# A nanobody interface with glutathione S-transferase

Target, a glutathione S-transferase from Actinomycetes: MLFHIAEAADWQRAREAGDYRMSTRGRTLADEGFIHASRRDQVLGVAEAFYADAGPLLLLHIDPARLAAPVRDDEVAPGVVFPHIYGPLNLDAVTAVTPLLRAADGAFLLPDELR

Starting nanobody: EVQLLESGGGEVQPGGSLRLSCAASGFTLSTYDMSWYRQAPGKQREWVSIIFPDGSTYYAESVKGRFTISRDNAKNTLYLQMSSLRAEDTAVYYCARRTPLYLDVYHSYVDYWGQGTLVTVKP

In silico complex, binder last:
């Protein structure tokens, strides 16, 4: 299972357009050549790094077996590997969409089903 | 000094072919993620293709099946073979070296761009 943090507005546009083309906050597939994704244990680190002051966020749950585009595990630092989707994210690969919420102290929380 | 020098652009008829070259100096090309980008008039620059040190290649949907990225390690040169060219392929094409991802583990950045080579597909 792969995960992607989406701004709610970007997800809504993707539903209207038929695929999702954002990478990280402010960066598109066309900018990067890939859509940045995360393993479960990487989600909160990405949220804190790039989304701390963002509006409403969604966590997209992605079944890699349903992806039309290839996935590459790219080593971005020694021993640090992120999955990158090299193409548009087809919406039928998104099996769940859950709010990415914060605790009262402001820390991001994984959805209950990932705890 | 890192340099990227593109060549091979020009005018071509629809359905024609061109081969772009990017001569690299100041680094070993085969140890970096190397990419082609393009920028059509009035549009944002967009990614076209990438080749990784392990030889894996990936393409934007708009060019898949028509363009082939490759390299010649002995000549330290990156190539883009373009075939079945269409009017929408008209753009300035840029060779790009991605920064080693060790500096920013969340974003991919280009640290060196070539000057660009113009490809024009005539109507």
């Amino acid at each position: 299972m792969l995960f992607h943090i989406a701004e709610a507005a970007d997800w809504q546009r993707a539903r209207e357009a038929g695929d999702y083309r954002m990478s990280t906050r402010g960066r598109t597939l066309a900018d990067e050549g890939f859509i940045h994704a995360s393993r479960r244990d990487q989600v909160l680190g990405v949220a804190e790094a790039f989304y701390a002051d963002a509006g409403p966020l969604l966590l997209l749950h992605i079944d890699p077996a349903r992806l039309a585009a290839p996935v590459r595990d790219d080593e971005v630092a020694p021993g640090v590997v992120f999955p990158h989707i090299y193409g548009p994210l087809n919406l039928d690969a998104v099996t769940a969409v859950t709010p990415l919420l914060r605790a009262a102290d402001g820390a991001f929380l994984l959805p209950d089903e990932l705890r | 000094e890192v340099q990227l020098l593109e060549s091979g652009g020009g005018e071509v008829q629809p359905g024609g072919s061109l081969r772009l070259s990017c001569a690299a100096s100041g680094f070993t090309l085969s140890t970096y993620d190397m990419s082609w980008y393009r920028q059509a008039p009035g549009k944002q620059r967009e990614w076209v293709s990438i080749i990784f040190p392990d030889g894996s290649t990936y393409y934007a949907e708009s060019v898949k099946g028509r363009f082939t990225i490759s390299r010649d390690n002995a000549k330290n040169t990156l190539y883009l073979q373009m075939s079945s060219l269409r009017a929408e392929d008209t753009a300035v094409y840029y060779c790009a070296r991605r920064t080693p991802l060790y500096l920013d583990v969340y974003h991919s950045y280009v640290d060196y761009w070539g000057q660009g080579t113009l490809v024009t597909v005539k109507p």

The site includes the target's helical stretches around E32 and F50, strand residues R72 and D74 to A77, and loop residues such as F34 and Y86. The binder's CDR2 gathers around target R72, while its CDR3 reaches from target V76 across to F50 and T24. In the framework, binder Y37 and W47 hydrogen-bond to the target backbone at D31 and A30.

Numbering is sequential along each chain and follows no antibody scheme. All structures and binding effects here come from computation, and none has been measured. Each mutant carries one or two swaps in the binder and is compared with the current lead, the best design so far.

## Aromatic contacts in CDR3 and CDR2

Y102->I, in CDR3, comes out behind the starting design in the prediction. The tyrosine lies against target V76, A77 and P78, whereas the mutant cannot be placed reliably on the target. A broad ring probably covers this nonpolar stretch better than a short, branched side chain.

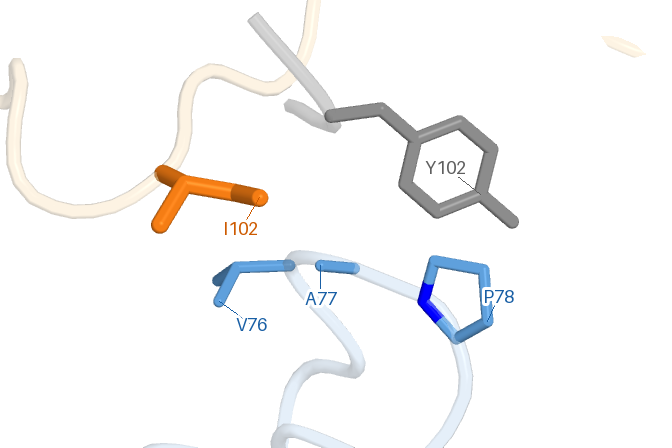
Y102->I beside target V76, A77 and P78, with the old side chain in gray, the new one in orange and the target in blue. Throughout, dashed lines are the polar contacts of just the one model drawn; the text counts only contacts that most of the models share.

Together, F52->E in CDR2 and Y106->W in CDR3 are predicted to impair binding. Binder F52 rests on target R72 and Y86, and binder Y106 sits among target H36, V46, F50 and F82. The mutant has no dependable pose, so either the loss of one ring or the enlargement of the other could be responsible.

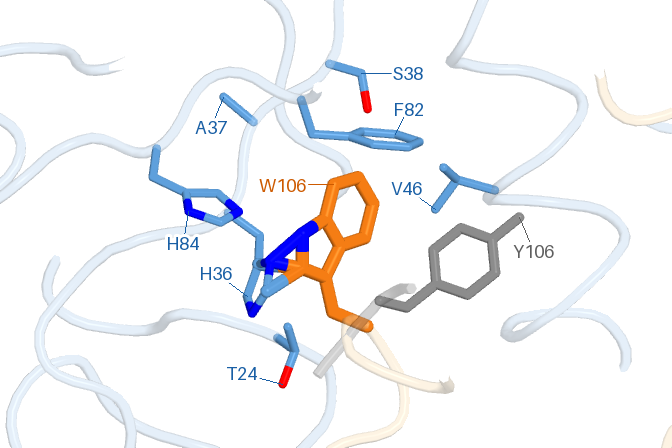
Y106->W among target residues including H36, V46 and F82.

With Y58->R, predicted affinity is lower. This CDR2 tyrosine covers target P70, R72 and Y86, and the model is unsure where the mutant sits. Arginine removes an aromatic surface and would put a positive charge beside target R72, both plausible costs.

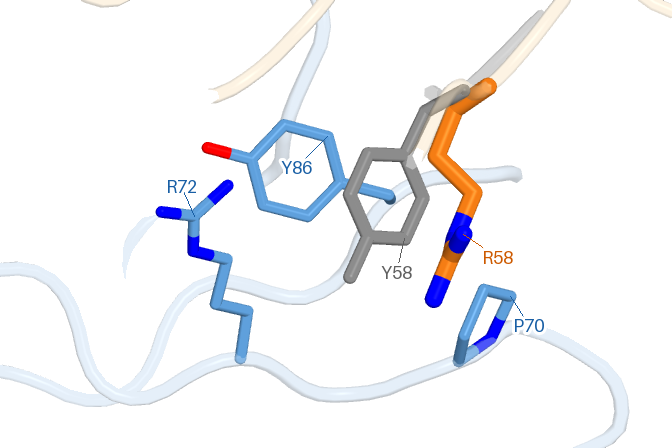
Y58->R with target P70, R72 and Y86.

The CDR3 pair R98->L and Y102->M is inferior by the score. Binder R98 only grazes target E32, F34 and Y86, while binder Y102 supplies the ring over target V76 to P78. The new contacts are uncertain. The result fits a preference for tyrosine at 102, but the two effects cannot be separated.

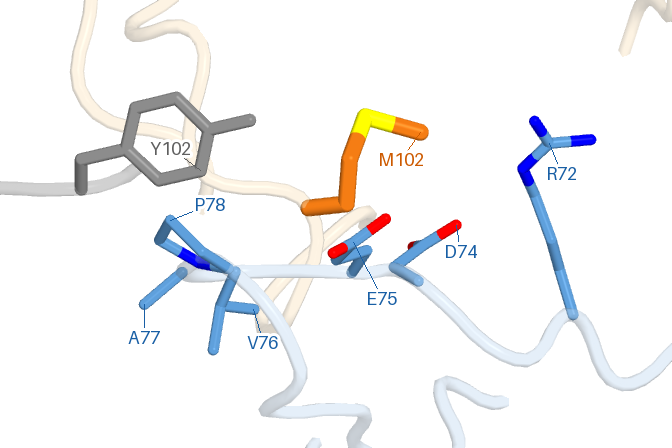
Y102->M near target R72 and D74 to P78.

Combining Y106->L with Y109->P is predicted to destabilize the complex. Leucine would offer less surface than tyrosine to target V46, F50 and F82. Binder Y109, also in CDR3, has no lasting target contact, but proline could distort the loop. Without a reliable pose, both explanations stay open, and the starting design remains the current lead.

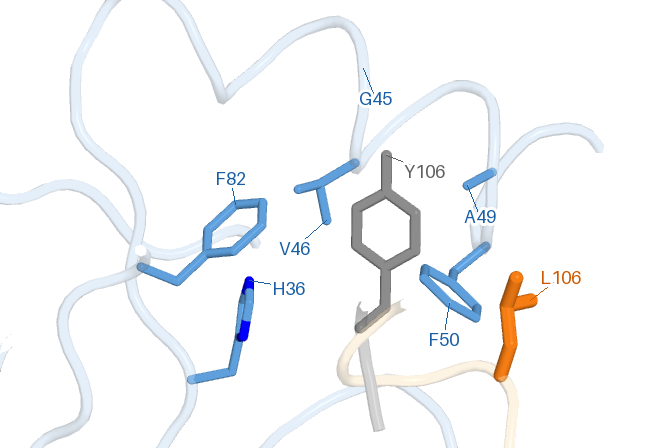
Y106->L with target H36, G45, V46, A49, F50 and F82.

## Around target R72 and T24

The mutant carrying S56->D and H107->Y comes out far ahead in the prediction. In CDR2, the serine's hydrogen bond to target R72 becomes a salt bridge, so that arginine now pairs with both binder D54 and D56. In CDR3, position 107 gives up a hydrogen bond to target T24 and contact with F50, and its larger ring lies against target T24 and R27. Binder F52 also gains contact with target D74.

Charge pairing and a broader ring may both help, although this comparison cannot divide the credit. Both swaps are carried forward in the current lead.

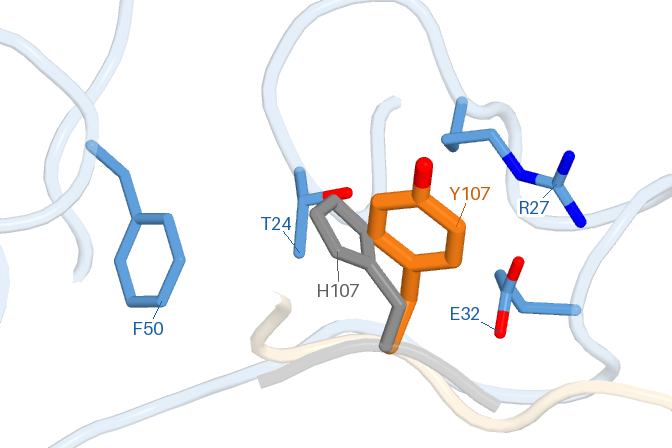
H107->Y with target T24, R27, E32 and F50.

Predicted affinity is much lower with R98->D. The arginine only brushes target E32 and F34, so direct contacts do not explain a loss this large, and the mutant's placement is unresolved. Aspartate might repel target E32, or arginine might support the shape of CDR3.

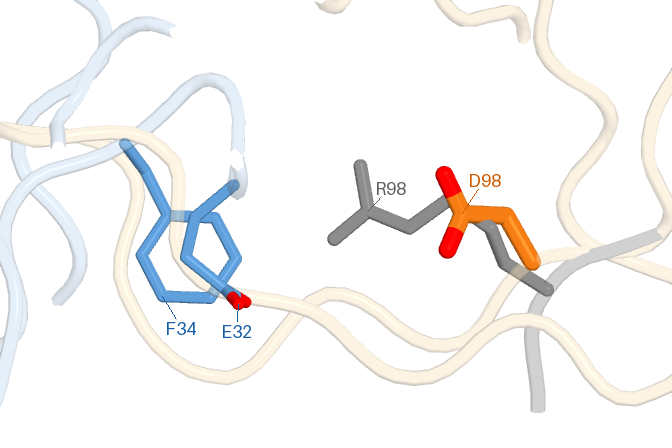
R98->D near target E32 and F34.

D54->Q is predicted to impair binding severely. The CDR2 aspartate forms a salt bridge with target R72, and no trustworthy pose emerges with glutamine. An amide can hydrogen-bond but has no charge, which suggests that the acid matters here even with binder D56 nearby.

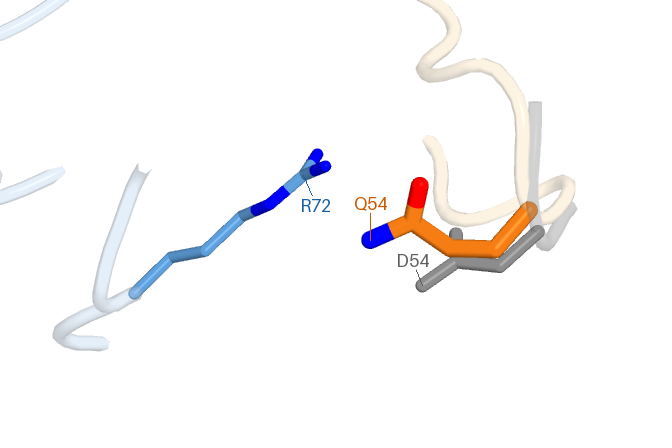
D54->Q beside target R72.

The pairing of D54->I with Y106->R is far inferior by the score. Isoleucine cannot keep the salt bridge to target R72, and arginine would bring a charge toward nonpolar target V46, F50 and F82. The mutant's contacts are undetermined. Given the previous result, losing the aspartate may be enough to explain the drop.

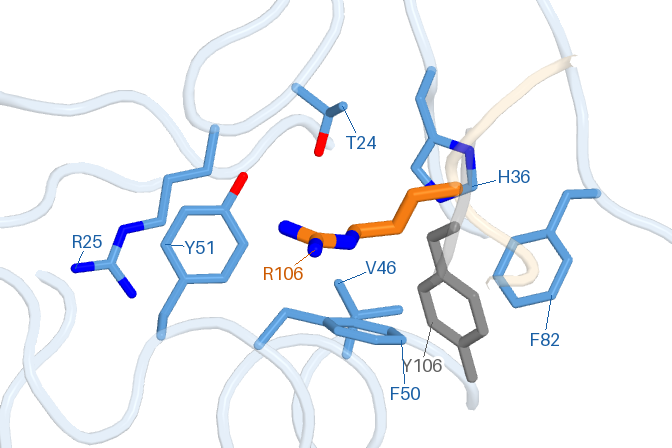
Y106->R among target residues including H36, V46, F50 and F82.

F52->Y is predicted to improve binding and joins the current lead. The ring stays against target R72 and Y86, and the residue now hydrogen-bonds to target D74 and Y86. Tyrosine seems to suit this spot because it keeps the aromatic face while offering a hydroxyl to polar neighbors.

CDR3 adjusts as well. Binder Y106 leaves target F82 and gains hydrogen bonds to target Y51 and the R25 backbone, while binder Y107 gains contact with target R25. Some of the benefit may therefore be indirect.

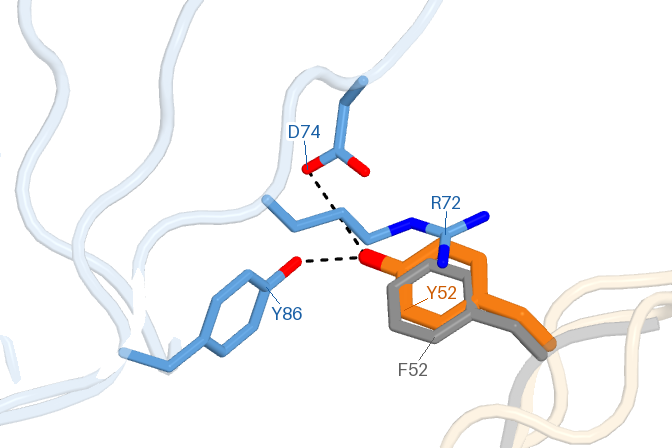
F52->Y with target R72, D74 and Y86.

## CDR3 positions 106 to 108 and the CDR2 rings

A mutant with Y107->H and S108->G comes out far behind in the prediction. In the current lead, binder Y107 touches target T24, R25, R27 and F50 and hydrogen-bonds to the R25 backbone. Histidine keeps only the T24 contact. Binder S108 hydrogen-bonds to target R27 and E32 and rests on F34, whereas glycine scarcely reaches E32 and F34. Binder Y106 also loses its hydrogen bonds, suggesting that the whole segment loosens.

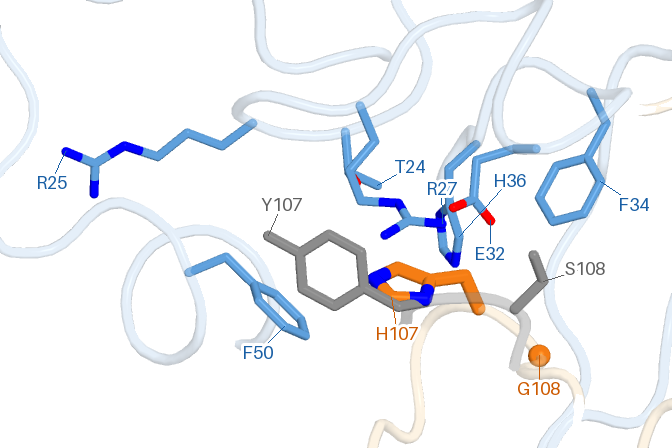
Y107->H and S108->G with target residues including T24, R25, R27, E32 and F34.

Y58->K with Y107->I is predicted to destabilize the complex greatly. One ring is removed from target P70, R72 and Y86, and another from the surface around target T24 and R27. No convincing pose results. Lysine may be unwelcome beside target R72, as arginine appears to be, but its effect is not isolated.

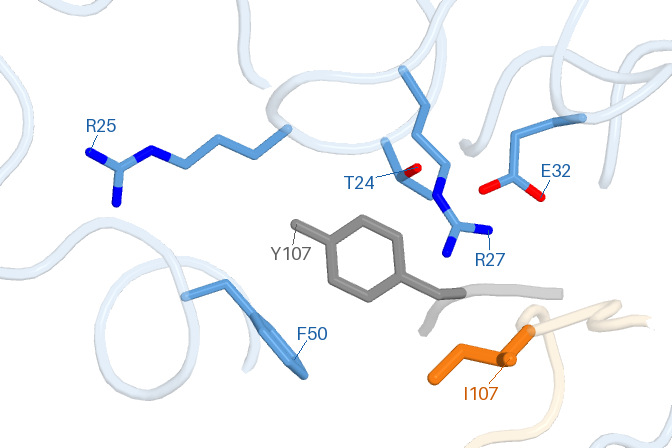
Y107->I with target T24, R25, R27, E32 and F50.

For Y52->T plus Y107->E, predicted affinity is far lower. Threonine is probably too short to keep the tyrosine's hydrogen bonds to target D74 and Y86, and glutamate has no ring to lay across target T24, R25 and R27. The model cannot settle on a binding arrangement, and either swap could account for the loss.

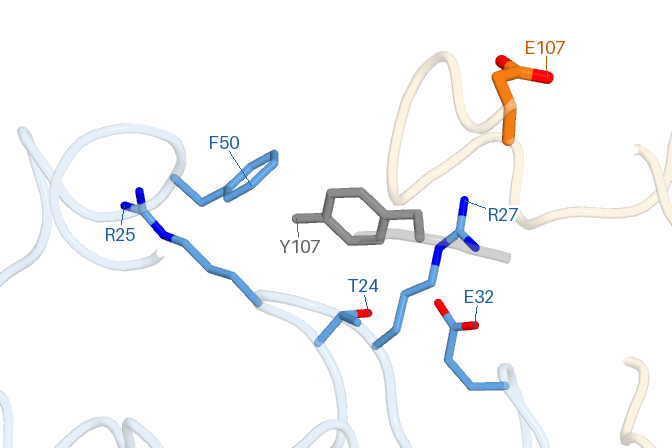
Y107->E near target T24, R25, R27, E32 and F50.

On its own, Y107->H is far inferior by the score. Histidine hydrogen-bonds to target T24 and still touches T24, R27 and F50, but it loses the tyrosine's interactions with target R25. Binder Y106 also loses its hydrogen bond to the target R25 backbone, and binder S108 its bond to target R27. This single swap isolates the preference for tyrosine over histidine, perhaps because tyrosine helps hold its neighbors in place.

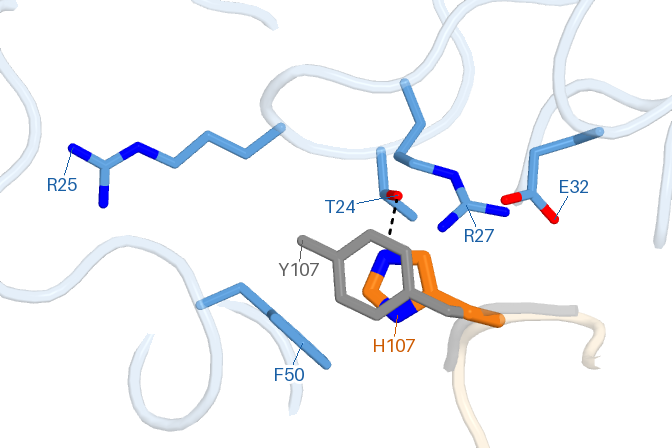
Y107->H beside target T24, R25, R27, E32 and F50.

Y52->R together with S108->N is predicted to impair binding sharply. Arginine replaces the ring next to target R72 with a like charge, and asparagine may disturb the serine's hydrogen bonds to target E32. Both readings are tentative, since the mutant has no well-defined position on the target.

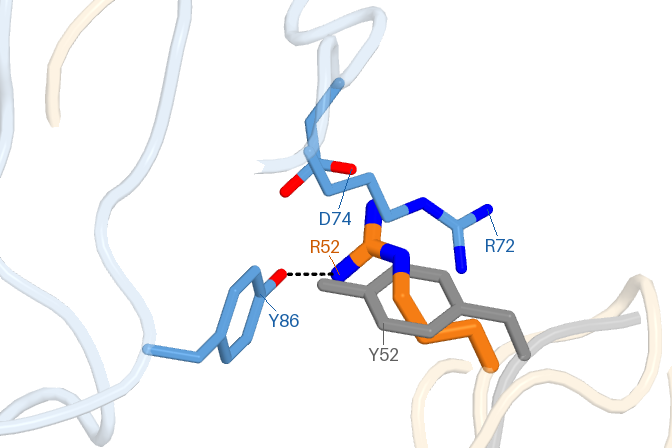
Y52->R with target R72, D74 and Y86.

The combination of Y106->M and S108->K is predicted to stabilize the complex and becomes the current lead. Methionine gives up the tyrosine's hydrogen bonds and its contacts with target T24, H36 and V46, settling against target G45, A49, F50 and F82. A flexible, nonpolar chain plausibly suits that surface. Lysine leaves the serine's partners, target R27, E32 and F34, to form a salt bridge with target D74, a hydrogen bond to the E75 backbone and a contact with V76.

Elsewhere, binder R98 gains a salt bridge to target D74 and binder I50 meets target Y86, although binder D33 now brings a like charge close to target D74. Binder V105 loses target V76, and binder Y107 loses target T24 and its hydrogen bond to R25. CDR3 appears to shift toward the target's strand, and neither swap can be credited alone.

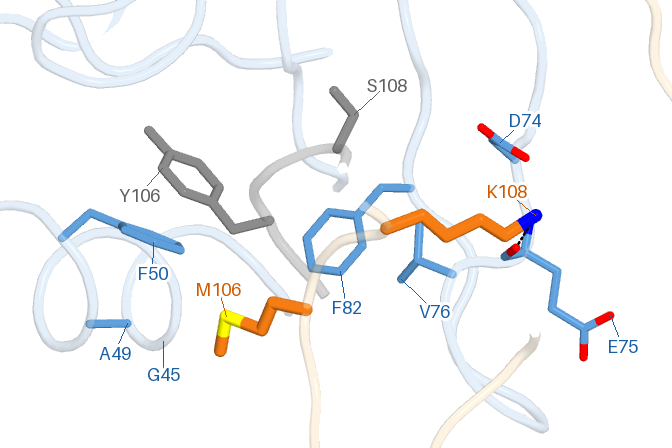
Y106->M and S108->K with target G45, A49, F50, D74, E75, V76 and F82.

## The whole interface

The best design of the series carries F52->Y, S56->D, Y106->M, H107->Y and S108->K, and it comes out far ahead of the start in the prediction, with a confidently modelled interface.

Its sequence: EVQLLESGGGEVQPGGSLRLSCAASGFTLSTYDMSWYRQAPGKQREWVSIIYPDGDTYYAESVKGRFTISRDNAKNTLYLQMSSLRAEDTAVYYCARRTPLYLDVMYKYVDYWGQGTLVTVKP

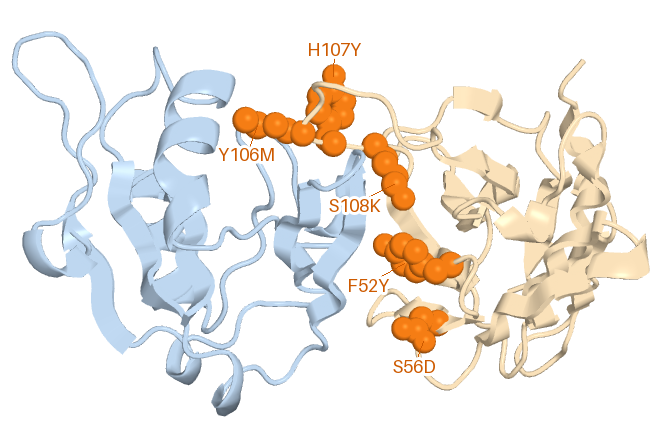
The final complex, with the target in pale blue, the binder in pale orange and side chains that differ from the start as orange spheres.

The predictions favor a binder that surrounds target R72 with acids and aromatic rings: aspartate at 54 and 56, and tyrosine at 52 and 58, where both rings also meet target Y86. Single swaps support binder Y52, D54 and Y58, while D56 is tested only in a pair.

In CDR3, they favor arginine at 98 and tyrosine at 102 and 107, although these preferences come from before the loop's last rearrangement. They also favor nonpolar methionine at 106, against target F50 and F82, together with lysine at 108, facing target D74.

The changes to avoid, by these predictions, are a positive charge in CDR2 beside target R72, loss of the acid at binder position 54, an acid at 98, and smaller or nonaromatic replacements for the tyrosines at 52, 58, 102 and 107.